Client: The target is adenosylmethionine-8-amino-7-oxononanoate aminotransferase from Planctomycetota, possibly a single domain.

Target sequence: MAAKITGSVVDISPSGDLITDLTAERLVGIGHSEETKIVVDDEFETFGIYGPEHQQPEMTLIAILEDGQPLRLHLVSDSASMMLGVKKGAPVQVH

Starting nanobody, numbered sequentially: DVQLVESGGGLVQPGGSLRLSCAASESIAGVRLLAWYRQGPGEQRELVAVISNDGTTYYADSVKGRFTISRDNAKNMVYLLMSNLRPEDTAVYYCNRLNGRPWGQGTQVTVSS

Computed backbone of the complex, before any changes:
């Protein structure tokens, strides 16, 4: 079974992305497959980890990991913070 | 976890109307975002509409002005009122939490003369 890692939302980007404290280093050993489940604010689930050039549909919540940046939660074509009602301090769990 | 069961699909002529229902097994008042999705023959499942617990809505461009999503937290129901239906609206329609799993069996809507 994959190890459980817990982080939090530490910042909100100008576009409404949820910036976490889950760095690439903390995520070592966690696969990017569809088996990786990320739960935001104890309610919103997403599966897998994408790069910044994803082709996911509008209003799809995805996790993005870019070089040199921590994991962030992105709602395609909208503000994750505003639409989901998620604020700084919200828990983020990786399974 | 809340289980969601879709119903109300059927065969309808172009230009017709249909109301889909989604019955939840538990209270949906605490579910911030509920959605309808659809999957046409040979296509990927696509988002159709989203409704928040405060009543804010989002619609895919392909259905704006024709479809209306609503929710009734007291009855644990989500609805999709479809008007001016077109053949391209033919699909299995699914109700779920935004990004939710698992998927139900859905309800088939067929728009054909």
């Amino acid at each position: 079974m994959a190890a459980k890692i817990t982080g939090s939302v530490v910042d909100i980007s100008p576009s409404g992305d949820l910036i976490t404290d889950l760095t690439a280093e903390r995520l070592v050993g966690i696969g990017h497959s569809e088996e990786t489940k990320i739960v935001v604010d104890d309610e919103f689930e997403t599966f897998g980890i994408y790069g910044p050039e994803h082709q996911q549909p509008e209003m799809t919540l995805i996790a993005i990991l870019e070089d040199g940046q921590p994991l962030r939660l992105h709602l395609v074509s909208d503000s994750a913070s505003m639409m989901l009602g998620v604020k700084k301090g919200a828990p983020v769990q990786v399974h | 976890d809340v289980q969601l069961v879709e119903s109300g699909g059927g065969l309808v002529q172009p230009g017709g109307s249909l109301r889909l229902s989604c019955a939840a097994s538990e209270s949906i008042a605490g579910v911030r975002l509920l959605a309808w999705y659809r999957q046409g023959p040979g296509e990927q499942r696509e988002l159709v509409a989203v409704i928040s617990n405060d009543g804010t809505t989002y619609y895919a461009d392909s259905v704006k002005g024709r479809f209306t999503i609503s929710r009734d937290n007291a009855k644990n129901m989500v609805y999709l009122l479809m008007s001016n239906l077109r053949p391209e609206d033919t699909a299995v329609y699914y109700c779920n939490r935004l990004n939710g799993r698992p998927w139900g069996q859905g309800t088939q809507v067929t728009v054909s003369s």

Consultant: All structures and outcomes here are model predictions, and none has been tested experimentally.

Client: What does the nanobody swap L98I do to predicted binding?

Consultant: Decline. In CDR3, L98 grazes the target's M59 and L84, while isoleucine reaches only M59. The starting design remains the current lead.

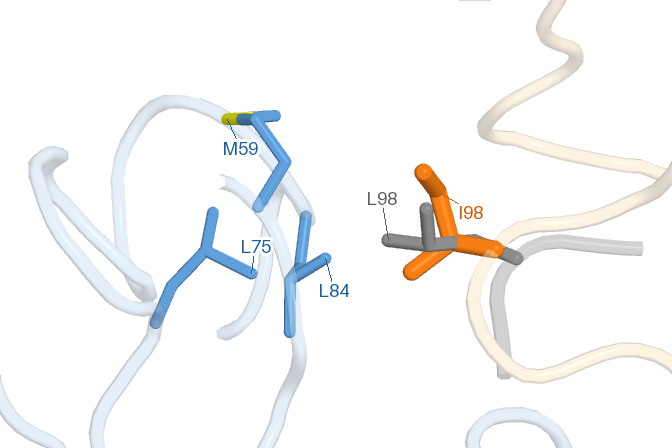
L98I, with the old side chain gray, the new one orange, and target residues M59, L75 and L84 blue. Dashes in these pictures mark polar contacts in a single prediction; the text counts only contacts that most of the models share.

Client: Is the V31I/L98I mutant expected to bind less or more avidly than the current lead?

Consultant: Less avidly. CDR1 position 31 still brushes target E43, and position 98 keeps its light contacts. The cost may lie in CDR2, where Y58 no longer rests against target M59.

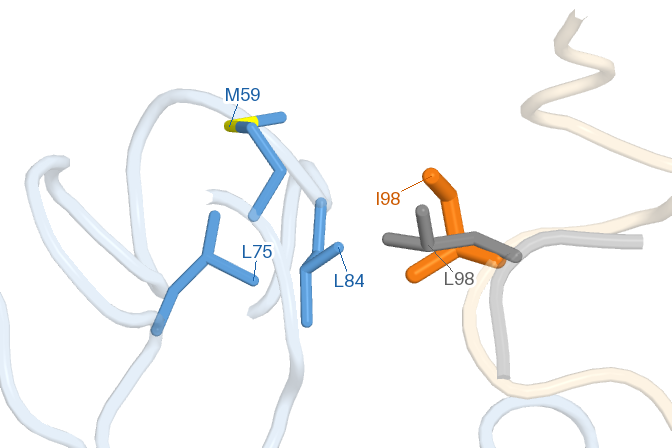
L98I near target M59, L75 and L84.

Client: If L98I/N99Q were built, would it beat the current lead?

Consultant: Probably not; it is predicted to fall far short. CDR3's N99 hydrogen-bonds to the target backbone at E45 and L61. Glutamine offers the same amide with a longer reach, but the mutant has no reliable placement to show what it does there.

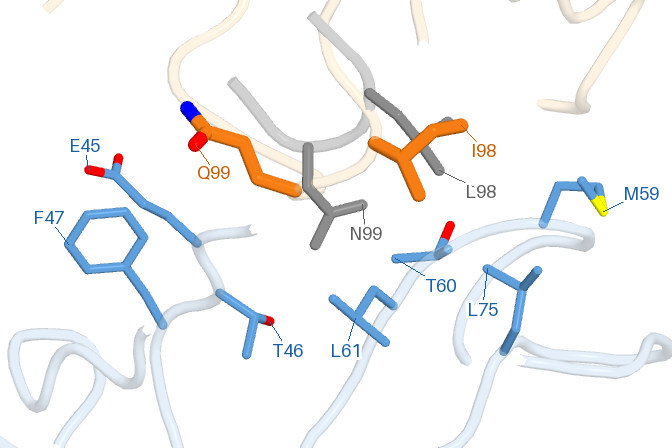
N99Q and L98I near target E45, M59 and L61.

Client: Briefly, what is the predicted effect of R32Y/V50Y/R101N?

Consultant: A large decline. The binder's R32 forms salt bridges with target D41 and E43, and its R101 with target E34. Both charges go, while CDR2 position 50 gains bulk beside target M59 and M83. With no dependable pose, any of these could be responsible.

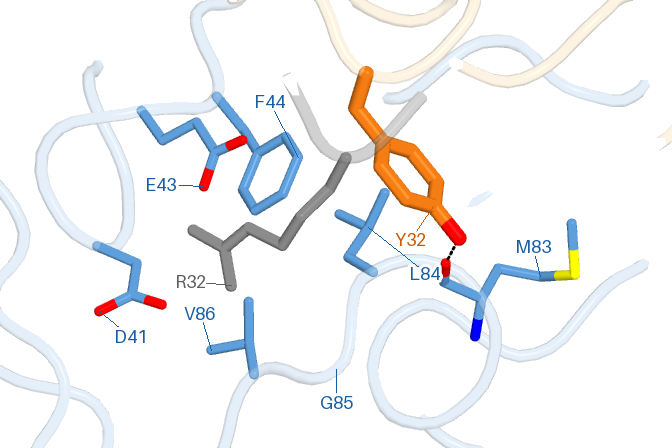
R32Y near target D41, E43 and F44.

Client: Should N53S/L98I bind less or more avidly?

Consultant: Far less avidly, by prediction. CDR2 position 53 makes no consistent contact either way, and position 98 loses its touch on target L84. Elsewhere, binder R32 and Y58 stop packing against target E43 and M59, and binder R97 loses its salt bridge to target E45. The local contacts don't explain this wider loosening.

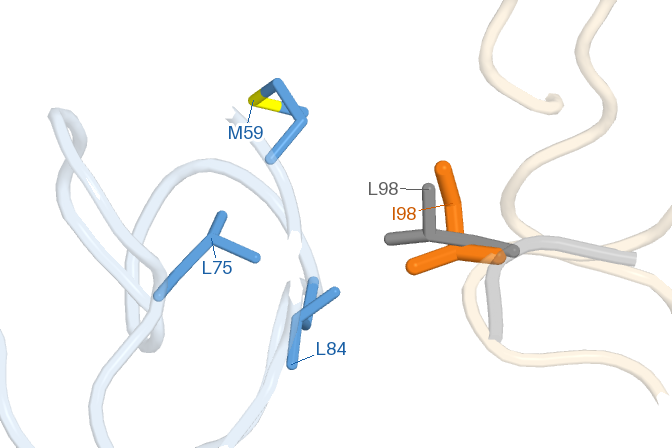
L98I beside target M59, L75 and L84.

Client: Would L33I/L98Q outdo the current lead?

Consultant: Probably not; predicted binding is far weaker. CDR1's L33 nestles against the target's hydrophobic F44, M83 and L84. Different branching there, or a polar amide at 98, may suit that patch poorly, but the mutant's placement is uncertain.

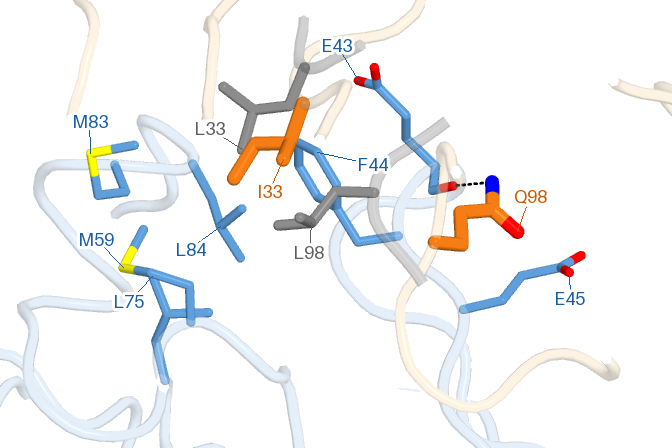
L33I and L98Q near target F44, M59, M83 and L84.

Client: Sum up the predicted consequence of R97N/N99K.

Consultant: A steep decline. These CDR3 swaps remove the charge that pairs with target E45 and the amide at 99 that bonds to the target backbone. No trustworthy pose emerges, so I can't separate their effects.

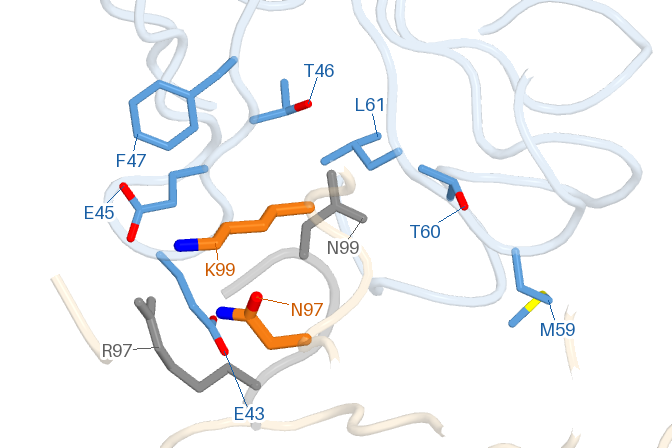
N99K and R97N near target E45 and L61.

Client: Is V31F/L33F/Y58Q predicted to hold on less or more tightly?

Consultant: Much less tightly. CDR1 gains two rings near target E43 and F44, and CDR2 loses the tyrosine that hydrogen-bonds to target E58 and leans on M59. Crowding and lost packing are plausible, though the bound arrangement is unresolved.

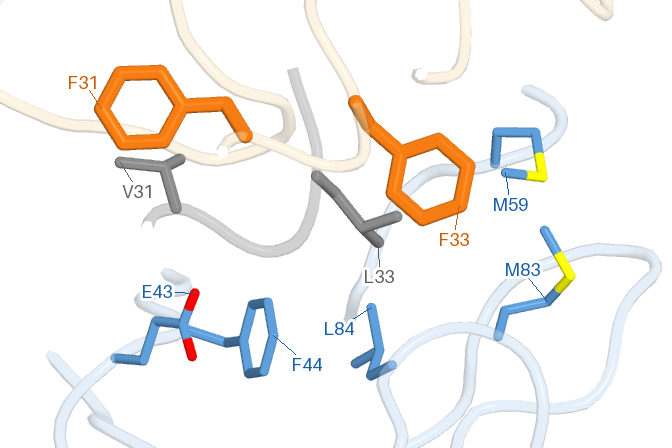
L33F and V31F near target E43, F44 and L84.

Client: Assuming G30I/V31Y/R97Y were made, would it come out ahead?

Consultant: Probably not; it is expected to trail badly. Binder G30 and V31 only skim target E43, and tyrosine at 97 cannot form a salt bridge with target E45. Lacking a credible pose, I can only suspect that uncharged bulk suits this acidic stretch poorly.

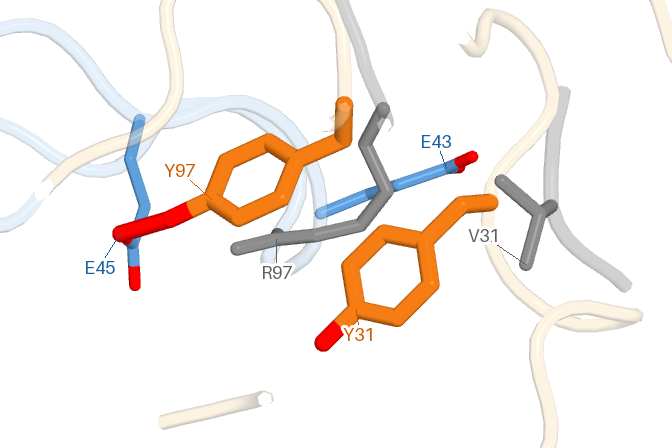
R97Y and V31Y near target E43 and E45.

Client: What is the short verdict on R32H/V50K?

Consultant: A large predicted decline. Histidine is shorter than arginine and mostly neutral, so probably a poorer partner for target D41 and E43. Lysine puts a charge near target M59 and M83. The mutant cannot be placed with confidence.

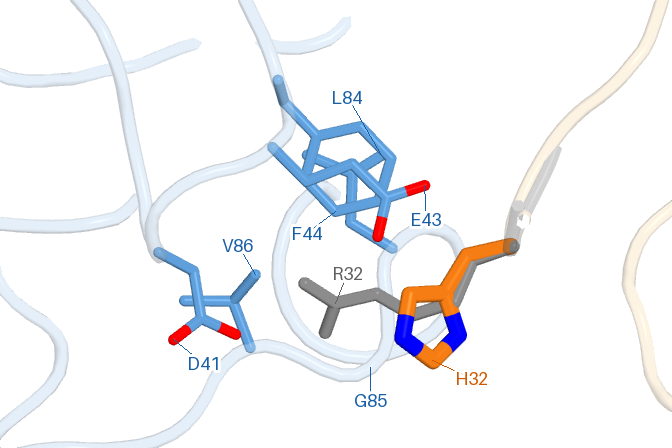
R32H laid onto the earlier design's pose, near target D41, E43 and F44.

Client: Would L33V/V50I/N99Q bind less or more avidly?

Consultant: More avidly, the predictions say, and it becomes the current lead. V33 keeps target F44 and L84 but lets go of M83. I50 presses against target M59, which valine only grazed. Q99 keeps the bond to target L61, loses that to E45 and adds packing on T60.

Elsewhere, binder T56 meets target M83, binder R32 gains contacts with target D41 and G85, and binder R101 loses its salt bridge. No single swap can take the credit.

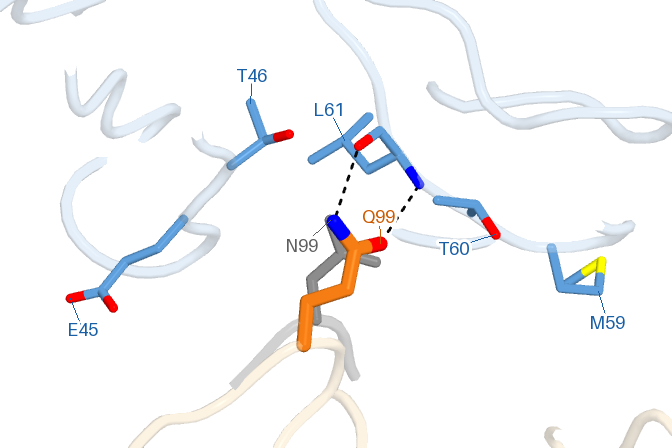
N99Q near target E45, T60 and L61.

Client: Would I50V/T56I beat this new lead?

Consultant: Probably not; they are predicted to be about even, so the lead stays. In CDR2, V50 sits against target M59 and M83, and I56 meets M83 as threonine did. Binder Y58 gains packing on target E58 while binder R97 loses its salt bridge, perhaps an even trade.

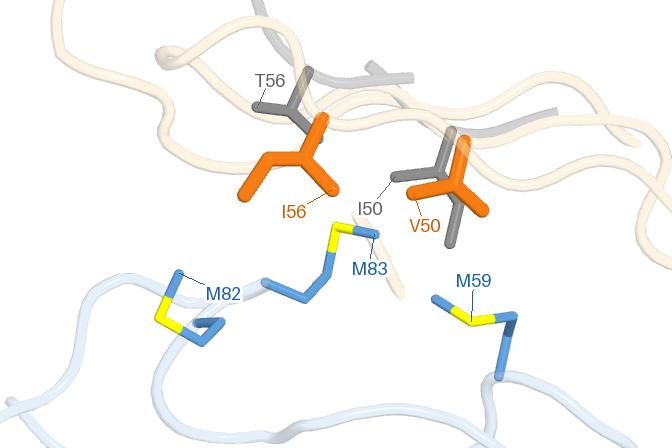
I50V and T56I near target M59, M82 and M83.

Client: Give me a verdict on the predicted effect of G100A.

Consultant: Improvement. This CDR3 glycine has no lasting contact, whereas alanine lightly touches target E45, and binder V33 gains a backbone hydrogen bond to target E43. Alanine is less flexible and may steady the loop. The swap is carried forward.

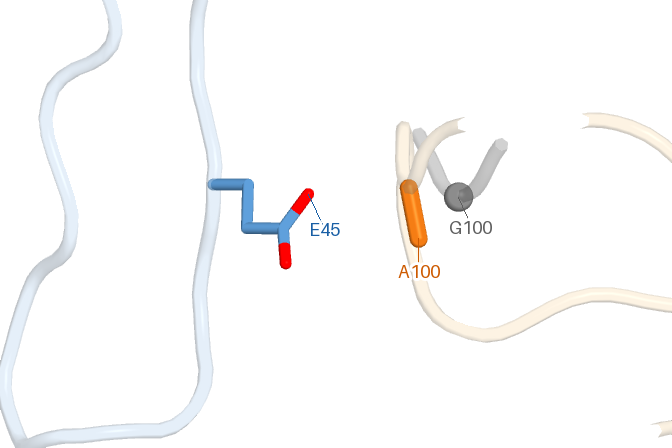
G100A beside target E45.

Client: Should Q99N/R101L bind less or more avidly than the current lead?

Consultant: Far less avidly, as modelled. N99 still bonds to target L61 but loses T60, and L101 gives up arginine's packing against target F47. Both side chains are shorter, so lost reach may explain it.

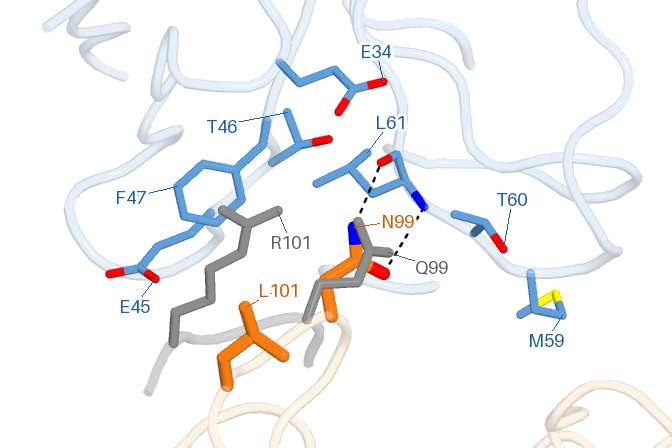
Q99N and R101L near target F47, T60 and L61.

Client: If built, would I50V/Q99N/A100G do better?

Consultant: Probably not; it is predicted to fall far behind. V50 keeps target M59, and N99 trades target T60 for a bond to E45. However, G100 loses its touch on E45, and binder V33 and R97 lose hydrogen bonds to target E43. The replaced residues may jointly support those neighboring contacts.

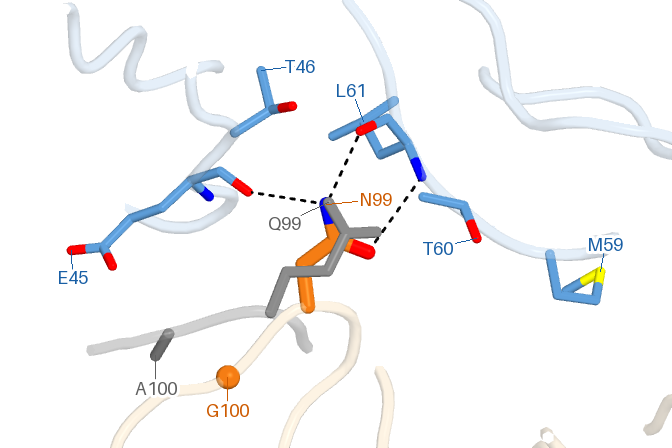
Q99N and A100G near target E45, T60 and L61.

Client: In brief, what does L98R do to predicted binding?

Consultant: It drops sharply. L98 lightly contacts target E45, M59 and L84. Despite the nearby acid, a long, charged side chain probably fits this largely hydrophobic spot badly, though no reliable pose confirms that.

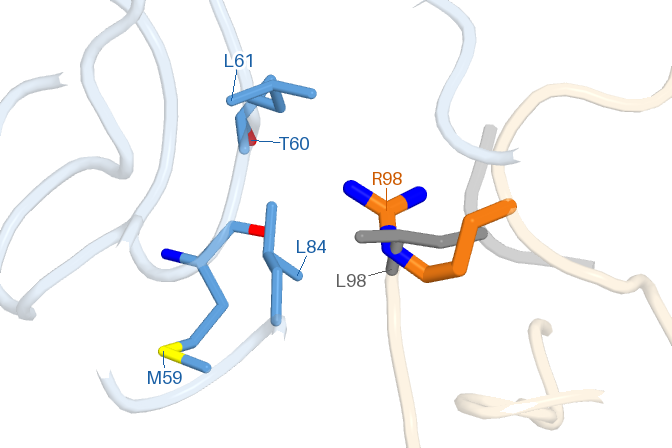
L98R laid onto the earlier design's pose, near target M59, L61 and L84.

Client: Is V33L/L98I expected to bind less or more avidly?

Consultant: More avidly, and it becomes the current lead. L33 adds target L84 to its F44 contact. I98 settles against target F44 and forms a backbone-to-backbone hydrogen bond with E45. Binder Q99 also bonds to the E45 backbone, framework Q44 meets target P57, and binder Y58 meets target M83. These gains apparently outweigh binder I50 leaving target M59 and binder R32 losing its added contacts with target D41 and G85.

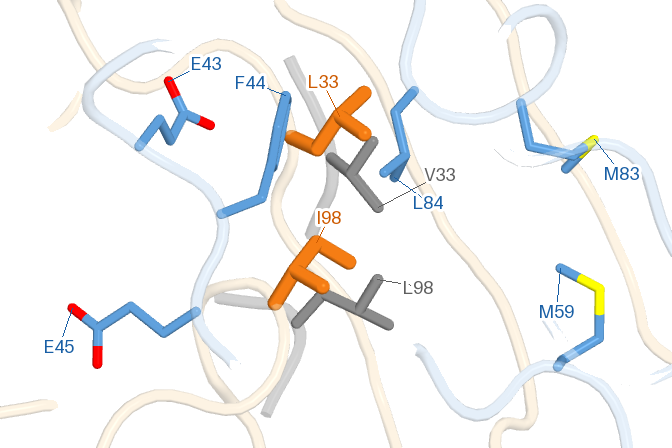
V33L and L98I near target F44, E45 and L84.

Client: Which design is best overall?

Consultant: That one, V50I/L98I/N99Q/G100A relative to the start, with far better predicted binding and a confidently modelled interface.

Its sequence: DVQLVESGGGLVQPGGSLRLSCAASESIAGVRLLAWYRQGPGEQRELVAIISNDGTTYYADSVKGRFTISRDNAKNMVYLLMSNLRPEDTAVYYCNRIQARPWGQGTQVTVSS

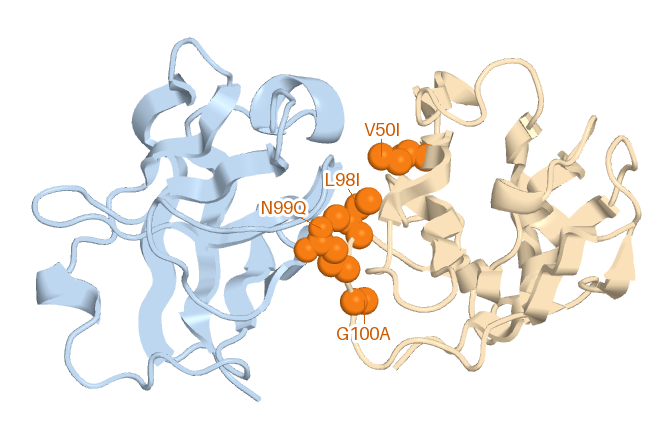
The whole complex, with the target pale blue, the binder pale orange and side chains that differ from the start as orange spheres.

Client: What does this target want from a binder?

Consultant: The predictions favor arginines at binder positions 32 and 97, facing the target's acidic D41, E43 and E45, and another at 101 against target F47. They favor hydrophobic side chains, here L33, L47, Y58 and I98, over target F44, M59, M83 and L84. They also favor glutamine at 99, bonding to the target backbone at E45 and L61, and alanine over glycine at 100.

Avoid arginine at 98. Mutants that replace the interface arginines, or put a ring or charge at 50, also fare badly in the predictions, though those swaps never appear alone. Context matters too: L98I/N99Q is strongly disfavored in the starting design, yet with V50I and G100A it gives the best predicted binder, so judge these positions together.